Biochemist: The target is the stage 0 sporulation protein A homolog from Eubacteriales Family XII. Incertae Sedis.

Target sequence: MAKILIVEDDLDINDGLTYALSKEGHFVVQSFGKEVINDFNYDLAILDVNLPGTDGFTLSKCFKCPILFLTAKNLEEDMLNGFSLGCEDYITKPFSLPVLKERVNVIIRRNTRTSTYAIKGLSYDKDRCQLEIDSAPVKLTKREHQILSYLIAARGKVVTKGMLLEGIWDVDGEFVNEGTVSVTVNRLRKKMDPDGRWIQTIFGIGYKWSESNENY

Starting minibinder: RRREFRIALRAFAYFFKQVRSESDEKLPPEFEELLDKFRSALNGGNASDEYLDKLAKKLWDLLERMYERRR

Modelled complex:
């Protein structure tokens, strides 16, 4: 589960990437290259090299996370012929679903050396399913862990109930309604966030993970 | 959910076009039929989210099998 930014001006390519990676359980944020990007807090950025008004290489320098470039076949040959930005990963367009999945998986695996998410008052090891609140262990169910991981991955962005349905239940082939999502989020909140320190309800829309303990 | 289904529609079309262009074999005719059903249901505006989810899952499962067959 990762927070992934996609910057690609082609609607079909952007939607293809978004749907495929969302089915893998990632939280995907789309940009079509026309908006100023002011948020760089992602686990992976997928950047088209050729964007209107800029290039993906220049944009990549604003990020501290790994970059996966989308390139044309011609540009791939230039990278092989000594293009010095070759310490980054890339995929040629058009791309196949297996190649996309494998590249993203490799990059995310390389960057999971620290599997623990830690902020003031909370420590969560997603790989070991270990949650501590104020240094006390808290037991969660499988679905509660999946929701928590999803919200943390999407930190700072609003997550709709439909996104949770797609990212958690639909991935396992279990189709439930939004009422089931609400009940499960409420159970999670009672176990780990009764004072509303991190999980915010955005009424009529969904939920948001807030990293600021000072706002509770 | 309508935006999410439109994203799915574009994804199905994008990946299907690629599988078709890379294959010497005939592709399953039911994929194009299901895609047309999905598009028509989405554009008609009266289909339930549950029906659209069912079609999208069938389409995605078919796509994944077509790629696995190639590798």
């Amino acid at each position: 589960m990762a927070k992934i930014l996609i910057v690609e001006d082609d609607l079909d390519i952007n939607d293809g990437l978004t749907y495929a990676l969302s089915k893998e359980g990632h939280f995907v944020v789309q940009s079509f290259g026309k908006e100023v990007i002011n948020d760089f807090n992602y686990d992976l950025a997928i950047l088209d090299v050729n964007l209107p008004g800029t290039d993906g290489f220049t944009l990549s320098k604003c990020f501290k996370c790994p970059i996966l470039f989308l390139t044309a076949k011609n540009l791939e040959e230039d990278m092989l012929n000594g293009f010095s930005l070759g310490c980054e990963d890339y995929i040629t367009k058009p791309f196949s679903l297996p190649v996309l999945k494998e590249r993203v998986n490799v990059i995310i695996r390389r960057n999971t050396r620290t599997s623990t998410y830690a902020i003031k008052g909370l420590s969560y090891d997603k790989d070991r399913c270990q949650l501590e609140i104020d240094s006390a262990p808290v037991k969660l169910t499988k679905r509660e862990h999946q929701i928590l991981s999803y919200l943390i991955a999407a930190r700072g962005k609003v997550v709709t109930k439909g996104m949770l349905l797609e990212g958690i239940w639909d991935v396992d082939g279990e189709f439930v309604n939004e009422g089931t999502v609400s009940v499960t989020v409420n159970r999670l909140r009672k176990k780990m966030d009764p004072d509303g320190r991190w999980i915010q309800t955005i009424f009529g829309i969904g939920y948001k993970w807030s990293e600021s303990n000072e706002n509770y | 959910r309508r935006r999410e289904f439109r994203i799915a529609l574009r994804a199905f079309a994008y990946f299907f076009k690629q599988v078709r262009s890379e294959s010497d074999e005939k592709l399953p005719p039911e994929f194009e039929e299901l895609l047309d059903k999905f598009r028509s249901a989405l554009n008609g505006g009266n289909a339930s989210d549950e029906y659209l989810d069912k079609l999208a899952k069938k389409l995605w499962d078919l796509l994944e099998r077509m790629y696995e067959r190639r590798r």

Structural biologist: All structures and binding effects here are computed predictions, presumably reasonable but not measured.

Biochemist: True or false: R6A/R10Q would favor binding over the starting parent.

Structural biologist: False; it is predicted to disfavor binding strongly. In the binder's first helix, Arg10 lies against target Leu11 and forms a salt bridge with Asp15, which binder Arg6 only grazes. The mutant has no reliable placement, plausibly because neither replacement offers this acidic patch a positive charge.

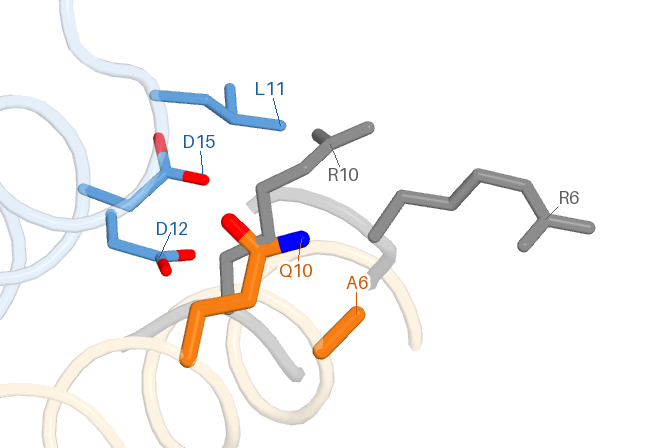
R6A/R10Q near target Leu11, Asp12 and Asp15, with old side chains gray, new ones orange and target residues blue. The close-ups each come from a single predicted structure, whose polar contacts are dashed; some don't hold up in repeat predictions, and the text doesn't count them.

Biochemist: If the binder carried Y14W/S40D/N43E, would binding get stronger?

Structural biologist: No, predicted binding weakens sharply, leaving no dependable pose. Binder Tyr14 rests on target Asp12, Ile13 and Phe95, while Ser40 and Asn43 in the binder's second helix make no steady contact. Tryptophan may be too bulky, though the edits aren't separated.

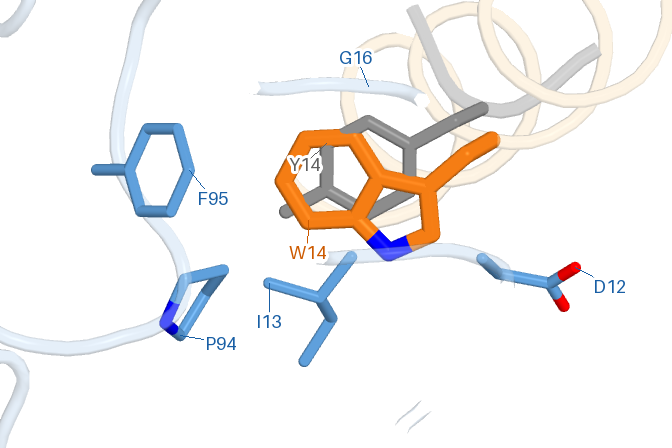
Y14W beside target Asp12, Ile13 and Phe95.

Biochemist: What is the expected outcome of E4Q/R10E/A56G?

Structural biologist: Probably greatly diminished binding. Gln4 removes a binder charge near target Glu166, but R10E turns the salt bridge with target Asp15 into likely repulsion. Glycine may also loosen the binder's third helix, where Ala56 brushes target Tyr19.

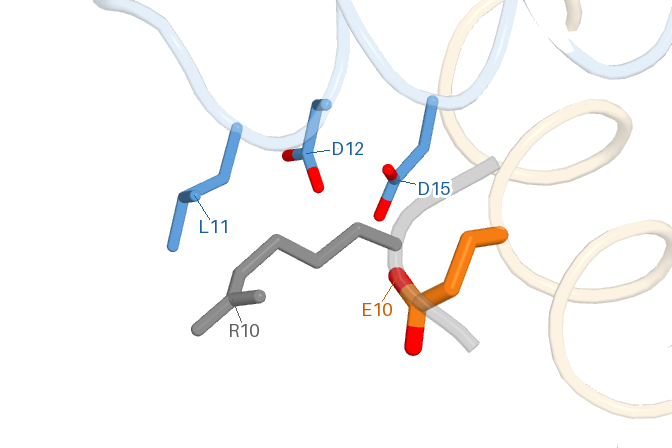
R10E beside target Leu11, Asp12 and Asp15.

Biochemist: Does Q18Y/A56F weaken or strengthen the grip?

Structural biologist: It weakens the modelled grip severely. Binder Gln18 touches target Pro94 and hydrogen-bonds to the Phe95 backbone. A ring there, or at binder position 56 beside target Tyr19, could crowd the interface, but no trustworthy pose shows which.

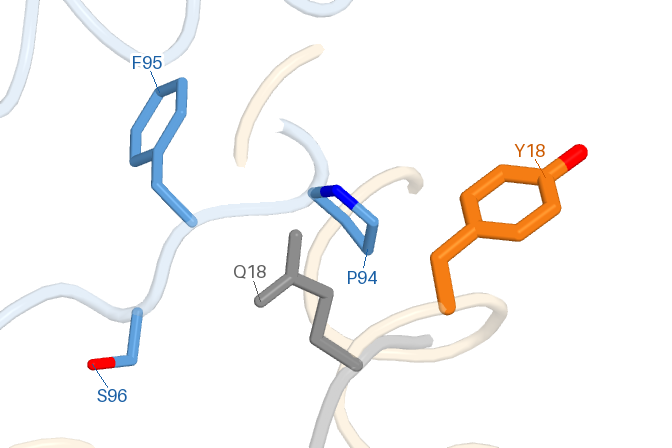
Q18Y overlaid on the parent's pose, near target Pro94, Phe95 and Ser96.

Biochemist: Does E4N/Y14H/R71M outperform the parent?

Structural biologist: No, it is predicted to underperform badly. Histidine probably covers target Ile13 and Phe95 less well than tyrosine. The other edits remove a like charge near target Glu166 and alter a glancing contact with target Val99; their share is unclear.

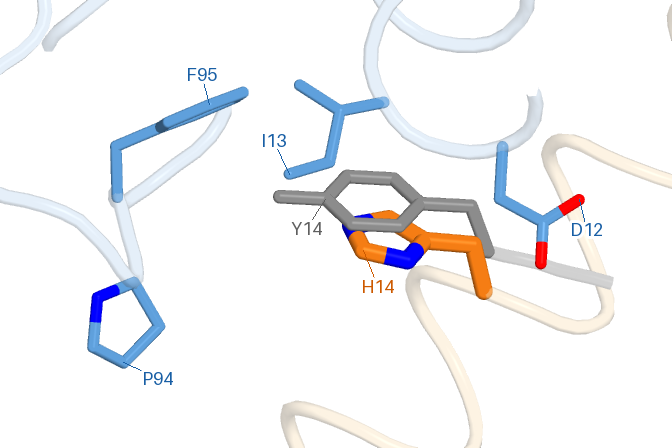
Y14H near target Asp12, Ile13 and Phe95.

Biochemist: Classify E4D/F15M as affinity-enhancing, affinity-reducing or neutral.

Structural biologist: Strongly affinity-reducing, by prediction. Binder Phe15 nestles among target Gly16, Ala20, Phe95 and Leu97. E4D keeps its charge, so I suspect that flexible methionine substitutes poorly for a flat ring in this hydrophobic patch.

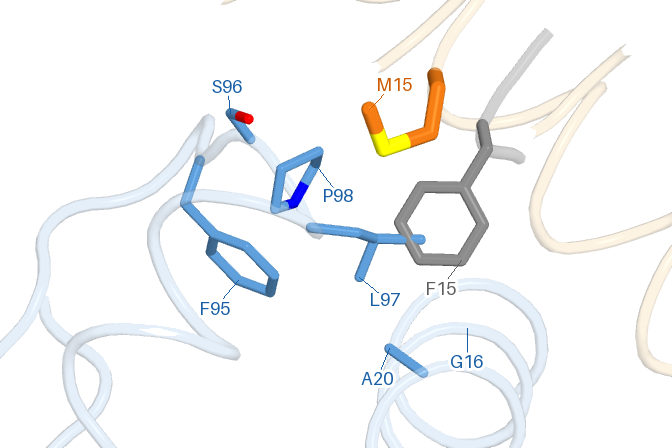
F15M among target Gly16, Ala20, Phe95 and Leu97.

Biochemist: True or false: F12I/F15V/Q18K would favor binding.

Structural biologist: False; computed binding is far worse, with no settled pose. The binder gives up the Phe12 ring on target Tyr19, its Phe15 ring and its hydrogen-bonding Gln18. Smaller, beta-branched residues likely leave gaps and suit a helix less well.

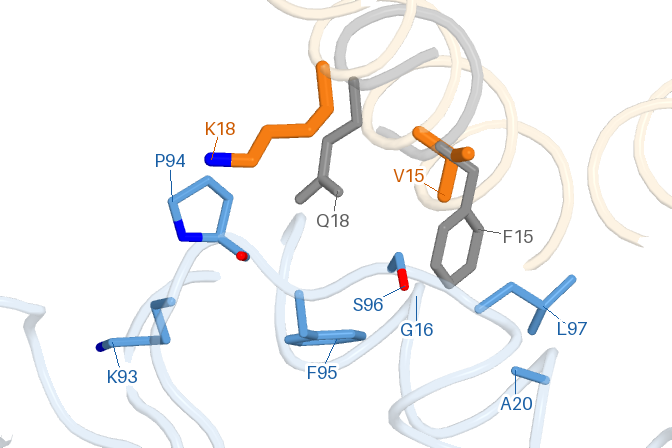
F15V/Q18K overlaid on the parent's pose, near target Gly16, Pro94 and Phe95.

Biochemist: With A11K/F15S, would binding get stronger?

Structural biologist: No, it is expected to weaken greatly. Binder Ala11 sits against target Tyr19, where lysine may not fit, and a small polar serine can hardly replace the packing of binder Phe15.

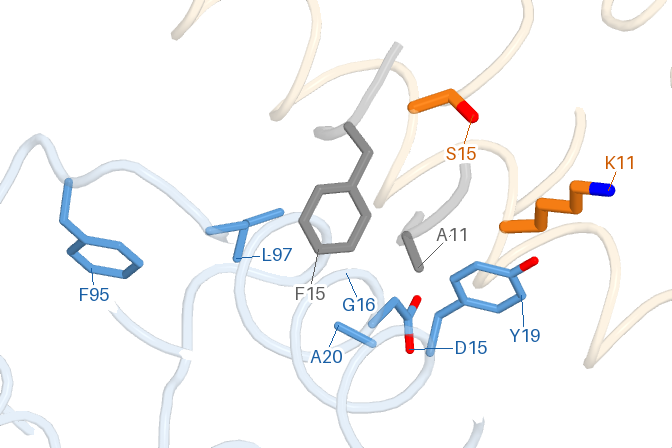
A11K/F15S near target Gly16, Tyr19 and Phe95.

Biochemist: What outcome is expected for F15W/R71Q?

Structural biologist: Probably improved binding, and this mutant becomes the parent. Binder Trp15 keeps phenylalanine's partners, reaches target Ser96 and Leu100, and hydrogen-bonds to the target's Gly16 backbone. Binder Gln71 merely skims target Pro98, so the larger ring and its NH are the likelier cause. There is a cost: binder Tyr14 leaves target Phe95, and binder Gln18 loses its packing and hydrogen bond.

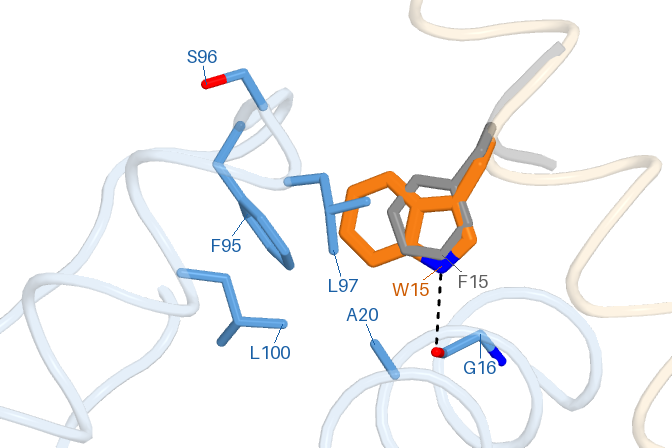
F15W among target Gly16, Phe95, Ser96 and Leu100.

Biochemist: Does Y14W/W15Y/E22Q loosen or tighten the grip?

Structural biologist: It loosens the predicted grip drastically. Tyrosine cannot reproduce the shape of binder Trp15 and may bury its hydroxyl unfavorably, while tryptophan at 14 again may crowd target Asp12 and Ile13. Binder Glu22 only grazes target Phe95 and Ser96.

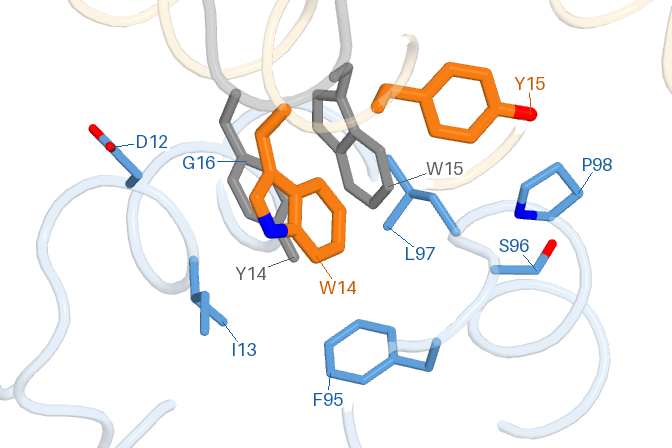
Y14W/W15Y near target Asp12, Ile13, Gly16 and Phe95.

Biochemist: Does E22K/Y67R outperform the parent?

Structural biologist: No, its modelled binding falls far short. Tyr67, on the binder's third helix, covers target Ser96, Leu97 and Pro98. Arginine probably suits that largely nonpolar surface poorly, although the charge reversal at binder position 22 could contribute.

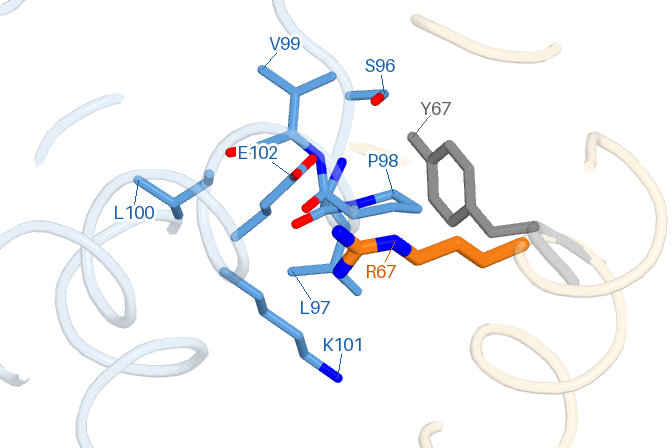
Y67R overlaid on the parent's pose, near target Ser96, Leu97 and Pro98.

Biochemist: How would you classify the effect of A11M/F12Q on affinity?

Structural biologist: As a large predicted reduction. Binder Ala11 and Phe12 both press against target Tyr19. The mutant cannot be placed with confidence, perhaps because methionine needs too much room and glutamine gives up aromatic packing.

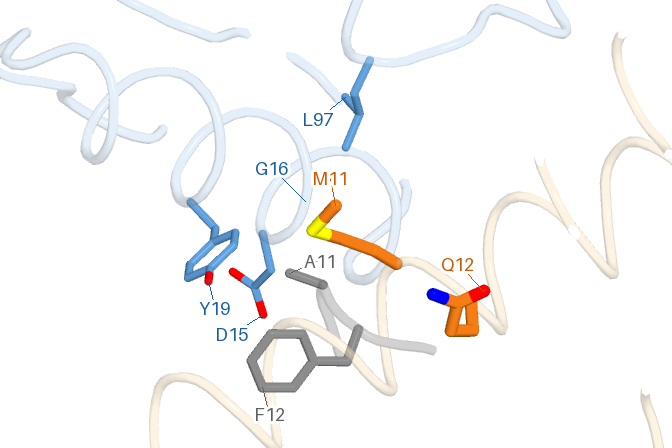
A11M/F12Q around target Tyr19.

Biochemist: True or false: D53Y/R65E would favor binding.

Structural biologist: True in the prediction, and both edits carry forward. Asp53, on the binder's third helix, sits near the like charge of target Asp170. Tyrosine instead lies against Asp170, Val171 and Phe175 and hydrogen-bonds to the Val171 backbone. Binder Arg1 and Glu50 also gain contacts with target Leu165 and Phe175, respectively. Binder position 65 has no steady partner either way, so trading repulsion for packing is the likely explanation.

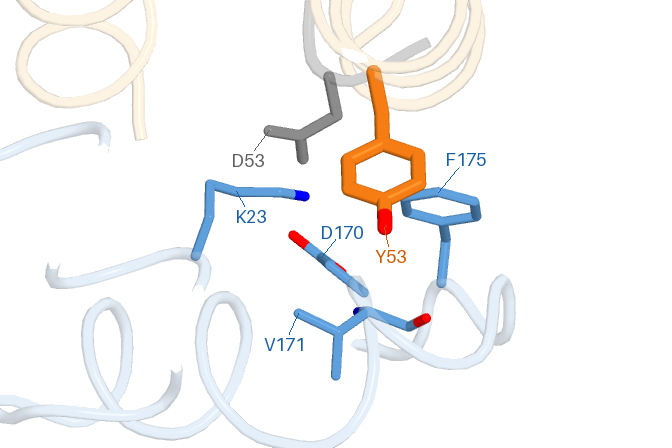
D53Y beside target Asp170, Val171 and Phe175.

Biochemist: If the binder carried F16Y/R39E, would it bind more strongly?

Structural biologist: No, predicted binding stays about the same, and the parent stays. These positions in the binder's first and second helices make no lasting target contact before or after.

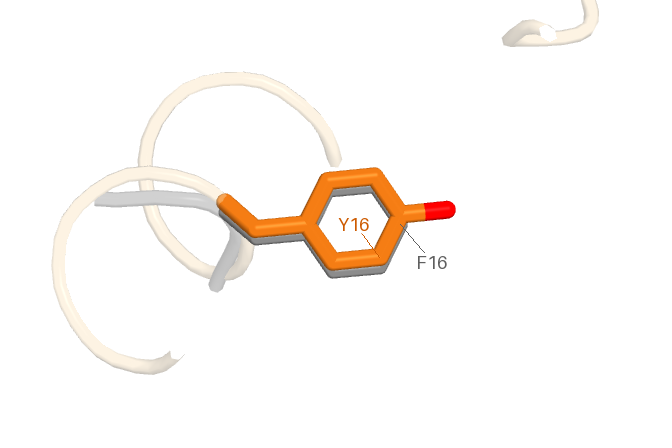
F16Y, with no target residue close enough to draw.

Biochemist: What is the expected outcome of L63I/R70P?

Structural biologist: Probably unchanged binding, so neither edit is kept. Binder Ile63 just reaches target Leu97, apparently too lightly to matter, and position 70 in the binder's tail has no steady contact either way.

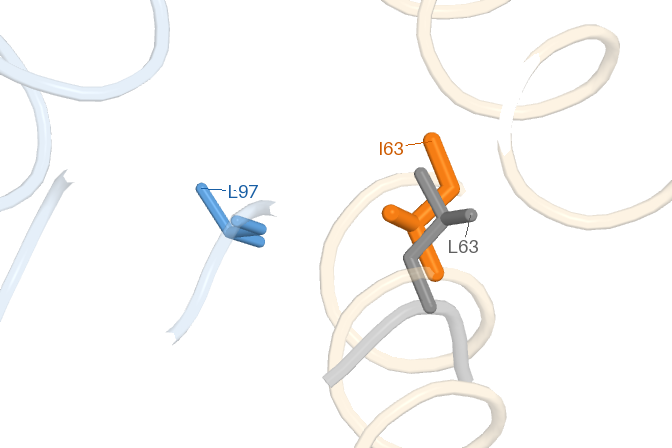
L63I near target Leu97.

Biochemist: Does P29R/S40D/K57E weaken or strengthen the grip?

Structural biologist: It strengthens the computed grip, giving a new parent. Lys57 on the binder's third helix has no steady partner, whereas Glu57 forms a salt bridge with target Lys23. That plausibly explains the gain, since neither second-helix edit makes steady contact, but K57E is never isolated.

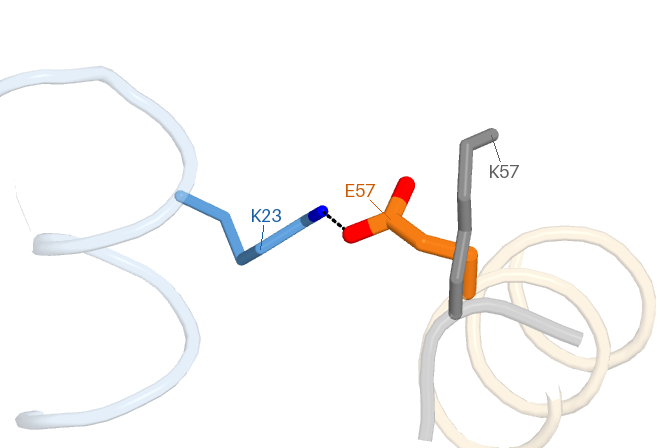
K57E beside target Lys23.

Biochemist: Does A8V/Y53I/E57M outperform that parent?

Structural biologist: No, it is predicted to do far worse. Methionine cannot pair with target Lys23, and isoleucine removes the ring lying on target Val171 and Phe175. Valine may also crowd target Tyr19, where binder Ala8 fits. Without a reliable pose, I can't divide the blame.

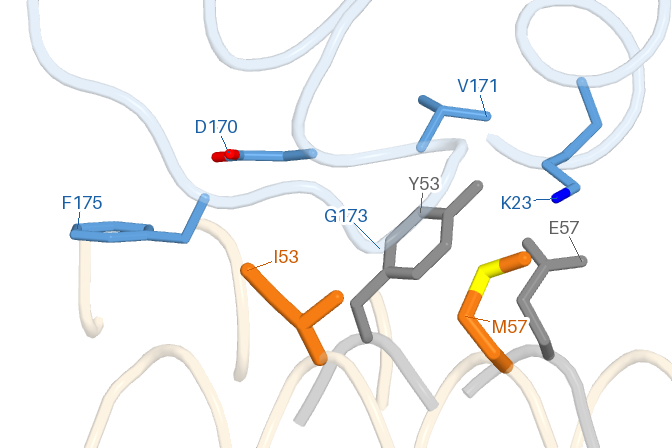
Y53I/E57M near target Lys23, Asp170, Val171 and Phe175.

Biochemist: Is V19I/R20K affinity-enhancing, affinity-reducing or neutral?

Structural biologist: Neutral, as modelled, and it isn't kept. Both are conservative swaps in the binder's first helix, without steady target contact before or after.

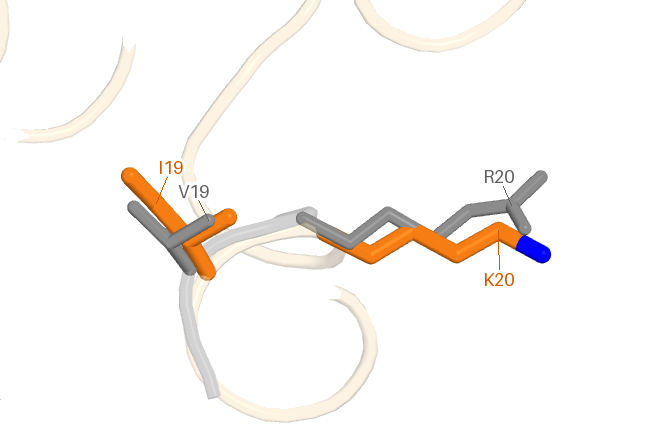
V19I/R20K, with no target residue near enough to show.

Biochemist: Which design is best overall?

Structural biologist: The one combining F15W/R71Q, D53Y/R65E and P29R/S40D/K57E. It has a confidently modelled interface and is predicted to bind far better than the start.

Its sequence: RRREFRIALRAFAYWFKQVRSESDEKLPREFEELLDKFRDALNGGNASDEYLYKLAEKLWDLLEEMYERRQ

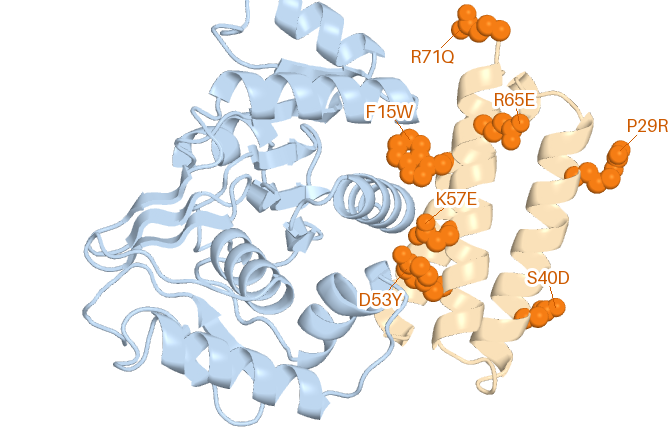
The final complex, with the target pale blue, the binder pale orange and side chains that differ from the start as orange spheres.

Biochemist: So what does this target want from a binder?

Structural biologist: The predictions favor aromatic packing from the binder's first and third helices. Trp15 fills the patch around target Gly16, Phe95 and Leu97, and Tyr53 covers target Asp170, Val171 and Phe175. Small Ala8 and Ala11 join Phe12 and the unedited Trp60 around target Tyr19, while Tyr14 covers target Ile13 and Tyr67 target Pro98.

They also favor complementary charges: binder Arg10 against target Asp12 and Asp15, Glu57 against target Lys23, and the unedited Glu64 against target Lys101.

They disfavor mutants that lose binder Arg10, enlarge those alanines, replace the rings at 12, 14, 53 or 67, or put methionine, valine, serine or tyrosine at 15. Because every mutant combines edits, each preference at a single position remains an inference.